The starting design is a 70-residue helical minibinder that rests its first, third and fourth helices against an HTH arsR-type domain-containing protein from Acinetobacter.

Target sequence: MDQTDFFKCLSDPTRLDILKLVMLKQNVCVCEFSSFLELSQPKISRHLALLRNLSILLDQRQGQWVYYRLNPDLPAWAKSVLNIIQQESILENQSGKSCMIPISCE

Starting binder: QLSEAEKDRLDAEGEAAMAEAVAKTGDPKEIYEMFKEGAKTDAKYQYMLEINATEPIFEHYVRSWMKLNQ

In silico complex, binder last:
């Protein structure tokens, strides 16, 4: 993975919010992203496509639904960057909302 | 490369196309086939297939759309 492409992909507030949610919940579908982030479904899907195309997120079909998770094979430097972002997100006191997403695909 | 305004317009056009298709059928597989046919000549269908690159992802998008717009 090219470091410049990785950082260009991360330099968007929507894609950062998607990544933060995936790191928190670990397995997230489109309606969960749309509902929690309060963004339109095509906007979520457009940003998911960018993250999927760089293999930052992986998609997995479970029944009729597709879930997204962080790619476990990301380079160590990329994982370290994402870990820093996750730690900053936790310090912003978002843990009180972590157990509830208003709508799930199942 | 598309501007953010052009992306927002395609999002809106794709959403309107999705609403029209769902009004005709509740079957995600039929909607996928409708979008594949439309994409032969129309950018909004091409765009919606591009952001939902495989049949499972597209059908999931349709199911999610119906759930969010009940």
């Amino acid at each position: 993975m090219d470091q410049t492409d990785f950082f260009k992909c991360l330099s968007d507030p929507t894609r950062l919010d998607i990544l933060k949610l995936v790191m928190l919940k670990q397995n997230v579908c489109v309606c969960e992203f749309s509902s929690f982030l309060e963004l339109s479904q095509p906007k979520i899907s457009r940003h998911l496509a960018l993250l999927r195309n760089l293999s930052i997120l992986l998609d997995q079909r479970q029944g009729q639904w597709v879930y997204y998770r962080l790619n476990p094979d990301l380079p160590a430097w990329a994982k370290s960057v994402l870990n820093i972002i996750q730690q900053e997100s936790i310090l912003e006191n978002q843990s009180g909302k972590s157990c509830m997403i208003p709508i799930s695909c199942e | 490369q598309l501007s953010e305004a052009e992306k927002d317009r395609l999002d809106a056009e794709g959403e309107a196309a999705m609403a029209e298709a769902v009004a005709k059928t509740g079957d995600p597989k039929e909607i996928y086939e409708m979008f594949k046919e439309g994409a032969k000549t129309d950018a909004k269908y091409q765009y919606m297939l591009e952001i939902n690159a495989t049949e499972p992802i597209f059908e999931h998008y349709v199911r999610s759309w119906m759930k969010l717009n009940q």

On the binder's first helix, Glu4, Asp8 and Asp11 form salt bridges with target Arg46. On its third, Tyr47 hydrogen-bonds to that arginine, while Ile51 lies against target Pro42, Ser45 and Arg46. The fourth helix covers a broader surface, including target Val30, Cys31, Gln41, Trp65 and Val66.

All structures and binding effects here are computed, not measured, and may be mistaken. Each round mutates the parent sequence, meaning the best design so far.

## Round 1: Position 7

Q: What does Lys7→Gln do in the first helix?

A: The modelled interaction stays about the same. Glutamine still lies against target Arg46 and removes a positive charge beside it, suggesting that this repulsion costs little. The parent sequence stays.

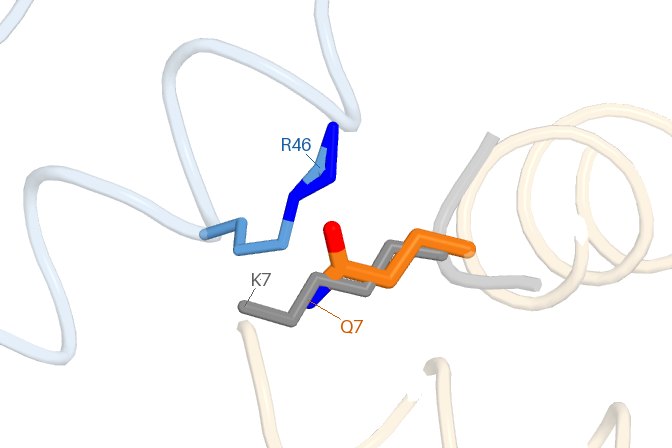
Lys7→Gln beside target Arg46, with the old side chain gray, the new one orange and target residues blue. Throughout, dashed lines are the polar contacts of just the one model drawn; the text goes by what most predictions agree on, which may be fewer bonds.

## Round 2: Position 52

Q: How does the loop mutation Asn52→Phe fare?

A: It makes little difference to the modelled interaction and is dropped. Asparagine only grazes target Ser45, whereas the ring rests on both Pro42 and Ser45. Binder Ile51 and Ile57 lose contacts, perhaps cancelling the gain.

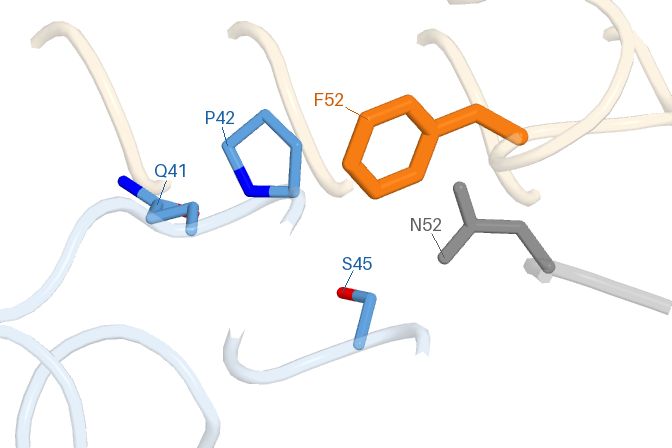
Asn52→Phe with target Gln41, Pro42 and Ser45.

## Round 3: Position 56

Q: What follows from Pro56→Val in the fourth helix?

A: The modelled interaction gets stronger. Proline hardly reaches target Arg61 and Val66, while valine settles against Arg61. Arginine's long hydrocarbon stem can suit a nonpolar neighbour, which may explain the gain. Val56 joins the parent sequence.

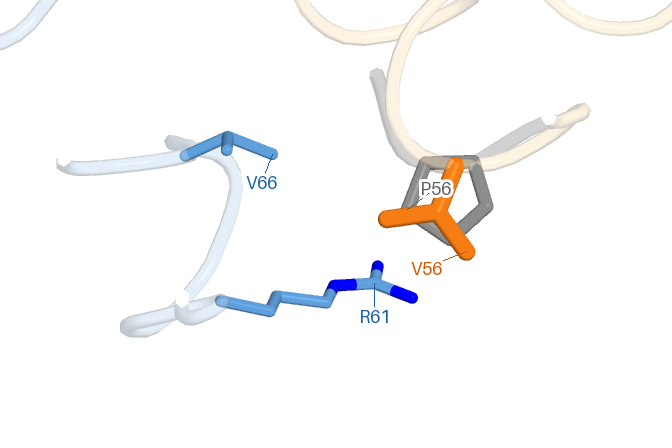
Pro56→Val with target Arg61 and Val66.

## Round 4: Positions 47, 53 and 64

Q: What happens with Tyr47→Gln/Ala53→Ser/Ser64→Trp?

A: The modelled interaction gets much weaker, and the binder cannot be placed reliably. In the parent sequence, Tyr47 hydrogen-bonds to target Arg46, Ala53 grazes target Arg52, and Ser64 sits near target Val30 and Cys31. Losing tyrosine or crowding in tryptophan could be responsible. None is kept.

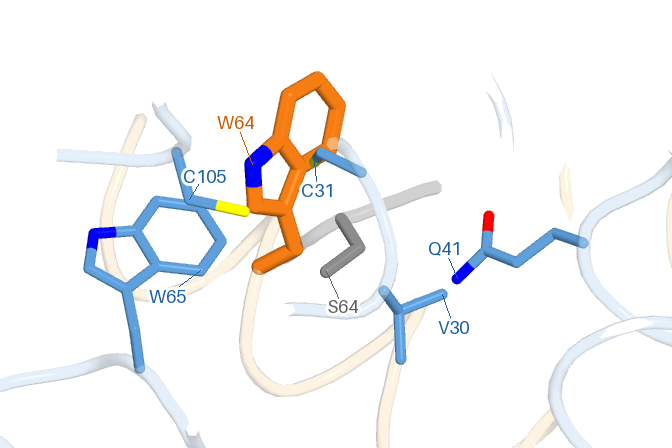
Ser64→Trp, laid onto the earlier pose, with target Val30, Cys31, Gln41, Trp65 and Cys105.

## Round 5: Positions 11 and 60

Q: How does Asp11→Glu/His60→Ser compare?

A: The modelled interaction becomes much stronger, and both mutations carry forward. The longer Glu11 keeps its contacts with target Pro42 and Arg46 and also reaches Lys43. Ser60 gives up target Val30 but retains the hydrogen bond to Val66's backbone. Binder Asn52, Ile57 and Ser64 gain contacts, suggesting a closer fit, though neither mutation can be credited alone.

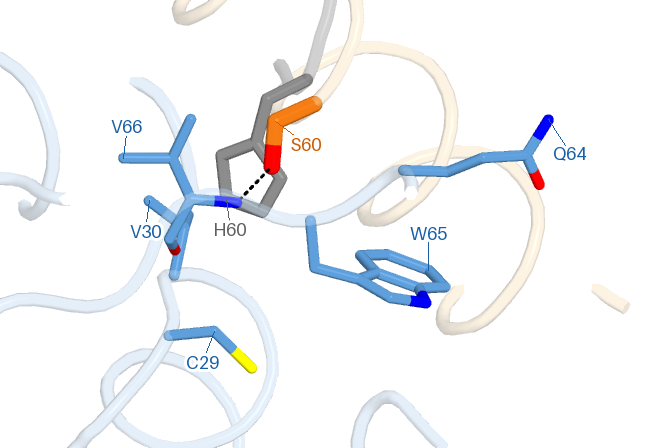
His60→Ser with target Cys29, Val30, Gln64, Trp65 and Val66.

## Round 6: Position 50

Q: What does Glu50→Asp do in the third helix?

A: The modelled interaction is essentially unchanged. Neither acid touches the target consistently, so shortening this side chain probably has little to disturb. Glu50 stays.

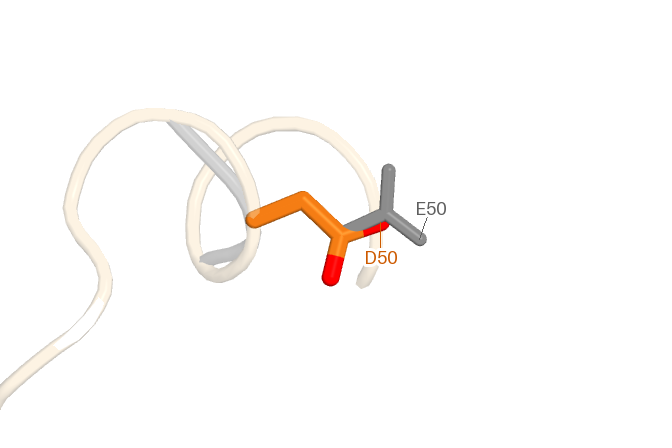
Glu50→Asp, with no target residue close enough to draw.

## Round 7: Position 7

Q: What comes of reversing a charge with Lys7→Glu?

A: The modelled interaction holds about level, so Lys7 remains. Glu7 forms a salt bridge with target Arg46, but binder Glu4 loses its own. The acids appear to trade one partner between them.

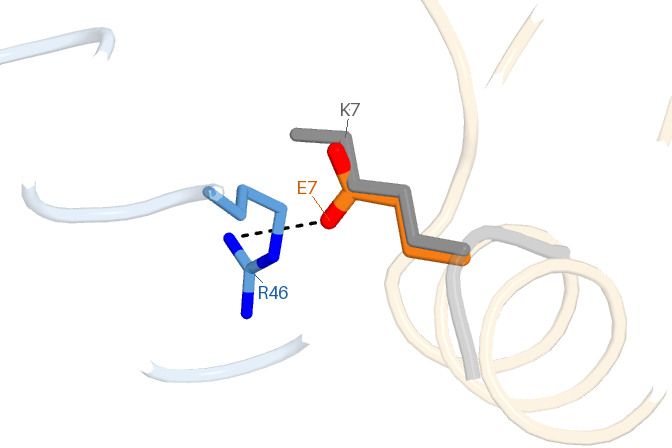
Lys7→Glu beside target Arg46.

## Round 8: Positions 4 and 67

Q: How does the binder respond to Glu4→Leu/Lys67→Leu?

A: Its modelled interaction gets far weaker, and the pair is discarded. Glu4's salt bridge to target Arg46 disappears, as do Lys67's packing along target Ile103 to Cys105 and its hydrogen bond to Ser104's backbone. Leucine side chains can make neither polar bond, and neither finds a lasting contact. Either loss could matter.

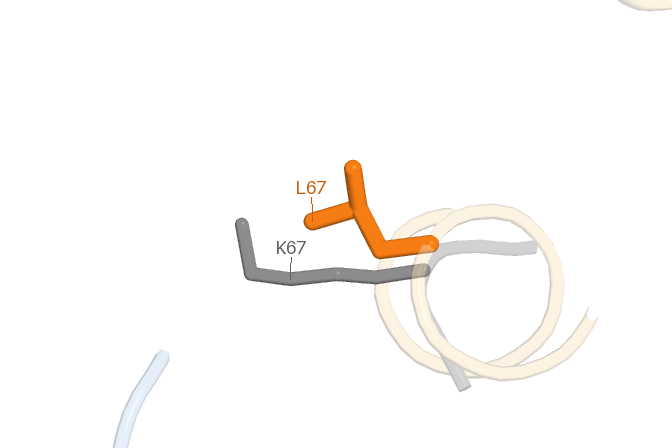
Lys67→Leu, with the old binder laid onto the new pose and no target residue close enough to draw.

## Round 9: Positions 7, 11 and 63

Q: What is the effect of Lys7→Glu/Glu11→Lys/Arg63→Lys?

A: A much weaker modelled interaction results, with no dependable pose. Lys11 puts a positive charge where glutamate paired with target Arg46, and Lys63 replaces an arginine that contacts target Gln64 and Trp65. Since Glu7 alone changed little, suspicion falls on these two. The parent sequence stands.

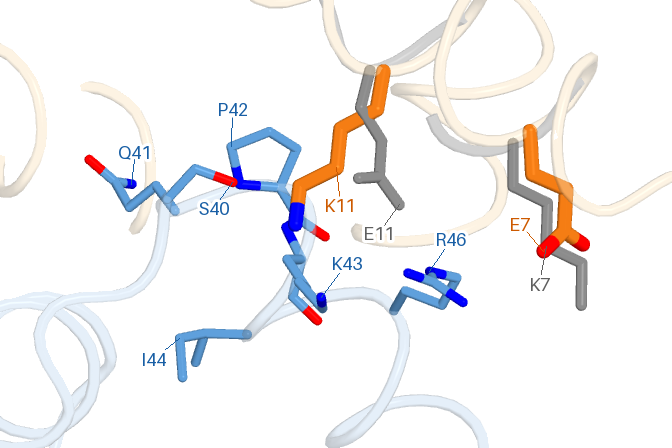
Glu11→Lys and Lys7→Glu, laid onto the earlier pose, near target Pro42, Lys43 and Arg46.

## Round 10: Position 47

Q: What does Tyr47→Gln do by itself?

A: It makes the modelled interaction far weaker and the binder's placement uncertain. Tyr47 only brushes target Arg46 in this parent sequence, so the contacts do not explain the loss. The ring, which is retained, may support the binder's own fold.

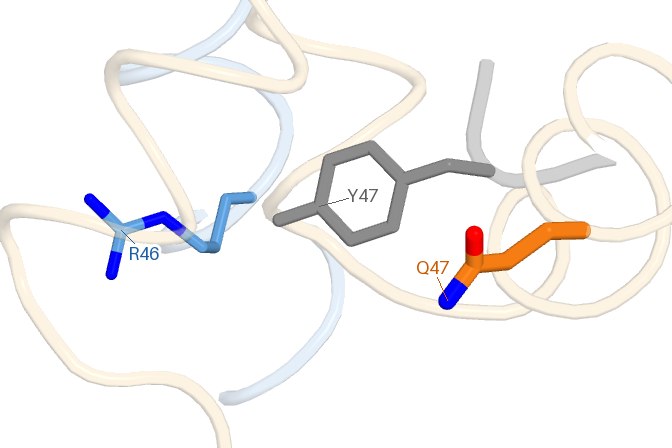
Tyr47→Gln, laid onto the earlier pose, beside target Arg46.

## Round 11: Positions 53, 61 and 65

Q: Where does Ala53→Glu/Tyr61→Asn/Trp65→Leu lead?

A: The modelled interaction gets much weaker, and the set is dropped. Glu53 gains a salt bridge to target Arg52, and Asn61 a hydrogen bond to target Ser45. However, Tyr61's packing against target Pro42 and Ser45 goes, along with binder Trp65's against target Gln41. The new polar bonds apparently cannot replace those broad aromatic surfaces.

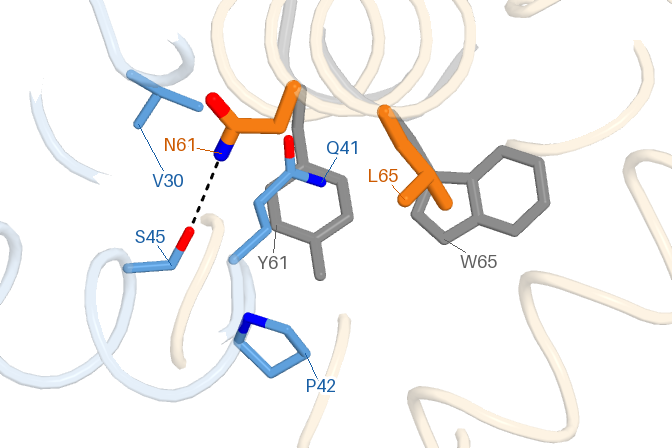
Tyr61→Asn and Trp65→Leu with target Val30, Gln41, Pro42 and Ser45.

## Round 12: Positions 4, 11 and 51

Q: What about Glu4→Asp/Glu11→Asp/Ile51→Met?

A: The modelled interaction is weaker, so none carries forward. Asp4 no longer holds target Arg46, while Asp11 keeps that salt bridge but loses target Lys43. Met51 touches target Arg46 without isoleucine's coverage of Pro42 and Ser45. Every charge is preserved, which points to reach and shape.

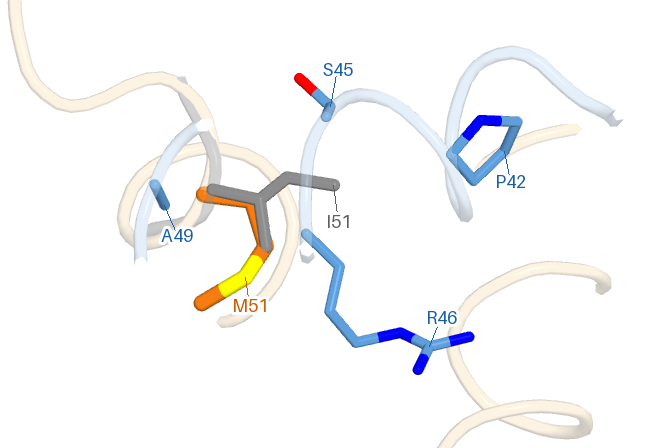
Ile51→Met with target Pro42, Ser45, Arg46 and Ala49.

## Round 13: Positions 15 and 68

Q: How does Glu15→Ile/Leu68→Tyr turn out?

A: This pair leaves the modelled interaction much weaker and is set aside. Ile15 meets target Pro42 as glutamate did, but Tyr68 keeps only target Ile103, losing Cys31 and Gln41. Binder Tyr61 also loses a backbone hydrogen bond with Gln41. The ring may fit poorly at 68, although Ile15 could contribute.

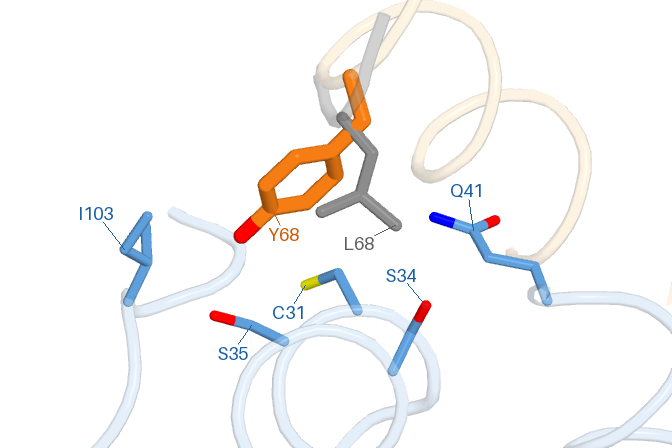
Leu68→Tyr with target Cys31, Ser34, Ser35, Gln41 and Ile103.

## Round 14: Positions 1, 7 and 56

Q: What results from Gln1→Gly/Lys7→Ala/Val56→Pro?

A: The modelled interaction scarcely moves, and the parent sequence stays. Position 1 has no lasting target contact either way, Ala7 lets go of target Arg46, and Pro56 only skims target Arg61. Binder Glu4 loses its salt bridge, but Glu11 gains one with target Lys43, possibly compensating.

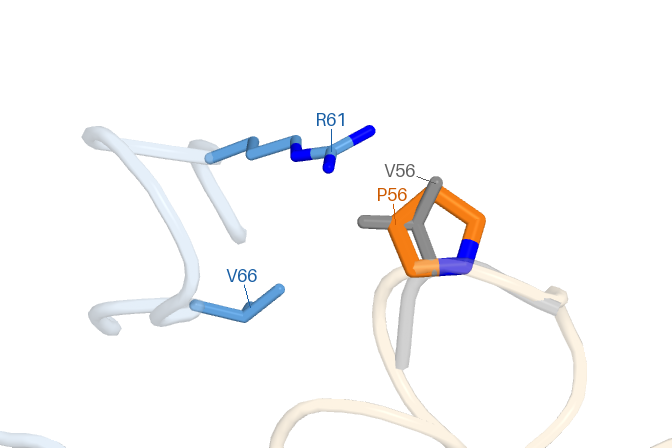
Val56→Pro with target Arg61 and Val66.

## Round 15: Positions 48, 50 and 56

Q: And what of Met48→Phe/Glu50→Asp/Val56→Pro?

A: The modelled interaction grows stronger, and all three enter the parent sequence. Phe48 rests on target Pro42, which methionine hardly reached. Asp50 grazes target Ala49 and Arg52, Pro56 eases off target Arg61, and binder Ile57 gains target Asp59. Aromatic rings pack well against proline, making Phe48 a plausible cause, though it is untested alone.

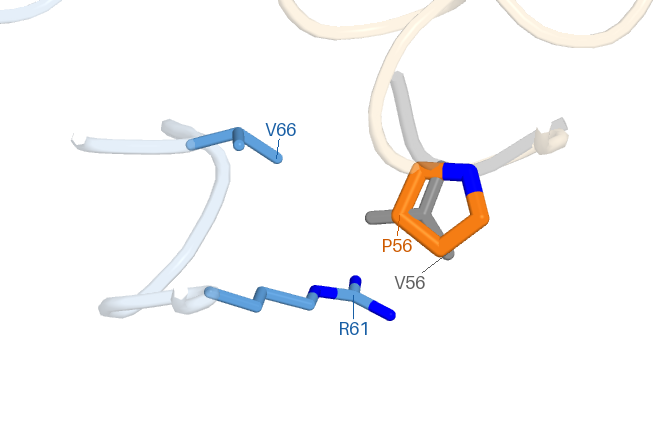
Val56→Pro beside target Arg61 and Val66.

## Round 16: Position 11

Q: What does Glu11→Arg do?

A: The modelled interaction becomes far weaker, with no trustworthy pose. Glutamate lies on target Pro42 and pairs with Arg46, whereas arginine would bring a bulkier, positive group beside target Arg46 and Lys43. Repulsion is a likely explanation and also fits round 9. Glu11 stays.

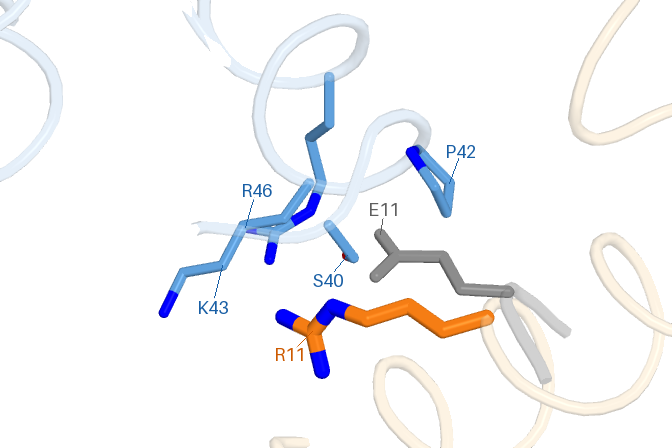
Glu11→Arg, laid onto the earlier pose, with target Ser40, Pro42, Lys43 and Arg46.

## Round 17: Positions 11, 18 and 63

Q: How does Glu11→Asp/Met18→Ala/Arg63→Tyr fare?

A: It gives a weaker modelled interaction and is not kept. Asp11 still pairs with target Arg46, Tyr63 still meets target Gln64 and Trp65, and position 18 remains off the interface. These contacts explain little, but binder Phe48, Ile57 and Tyr61 each lose packing, hinting at a shifted fit despite new salt bridges elsewhere.

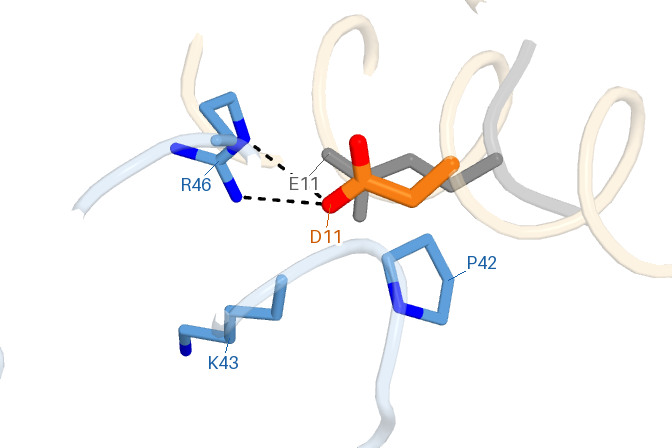
Glu11→Asp with target Pro42, Lys43 and Arg46.

## Round 18: Position 60

Q: What happens with Ser60→Ile?

A: The modelled interaction gets much weaker, and no reliable placement emerges. Serine nestles against target Trp65 and Val66, hydrogen-bonding to the latter's backbone. The larger histidine also made that bond, so isoleucine's branching and lack of a polar group are likelier problems than size alone. Ser60 stays.

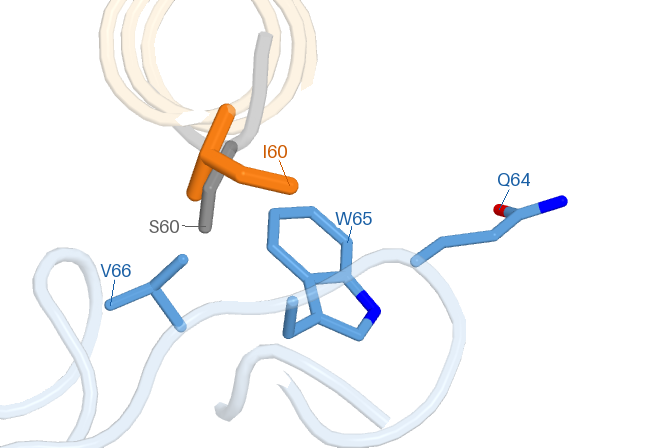
Ser60→Ile with target Gln64, Trp65 and Val66.

## What the predictions favor

The best design comes from round 15, and its modelled interaction is much stronger than the starting design's. It carries Asp11→Glu/Met48→Phe/Glu50→Asp/His60→Ser, with position 56 back at proline.

Final binder: QLSEAEKDRLEAEGEAAMAEAVAKTGDPKEIYEMFKEGAKTDAKYQYFLDINATEPIFESYVRSWMKLNQ

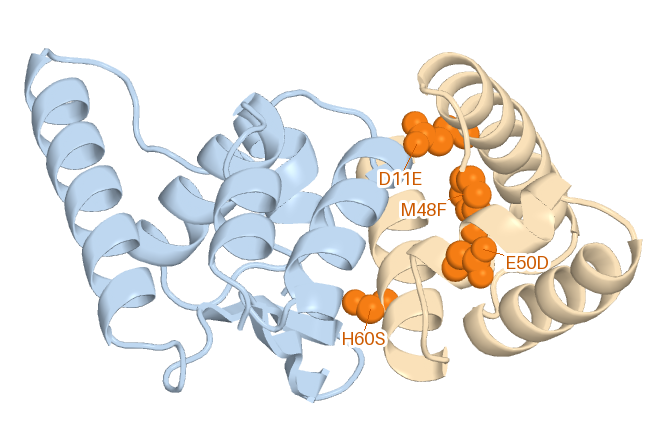
The final complex, with the target pale blue, the binder pale orange and side chains that differ from the start as orange spheres.

Facing target Arg46, the predictions favor acids with enough reach: glutamate at binder position 11, and less certainly at 4. Around target Pro42, Ser45 and Arg46, they favor aromatic and hydrophobic cover from binder Tyr47, Phe48, Ile51 and Tyr61, although only Tyr47 is tested alone.

Along the fourth helix, they favor a small hydrogen-bonding serine at 60 against target Val66, binder Trp65 against target Gln41, Lys67 reaching the backbone of target Ser104, and Leu68 against target Cys31. Support for the last three comes from combined mutations.

Binder positions 7 and 50 tolerate the single changes tried. The predictions argue against a positive charge at 11, glutamine at 47 and isoleucine at 60, and more tentatively against shortening the first helix's glutamates or giving up aromatic packing for extra polar bonds.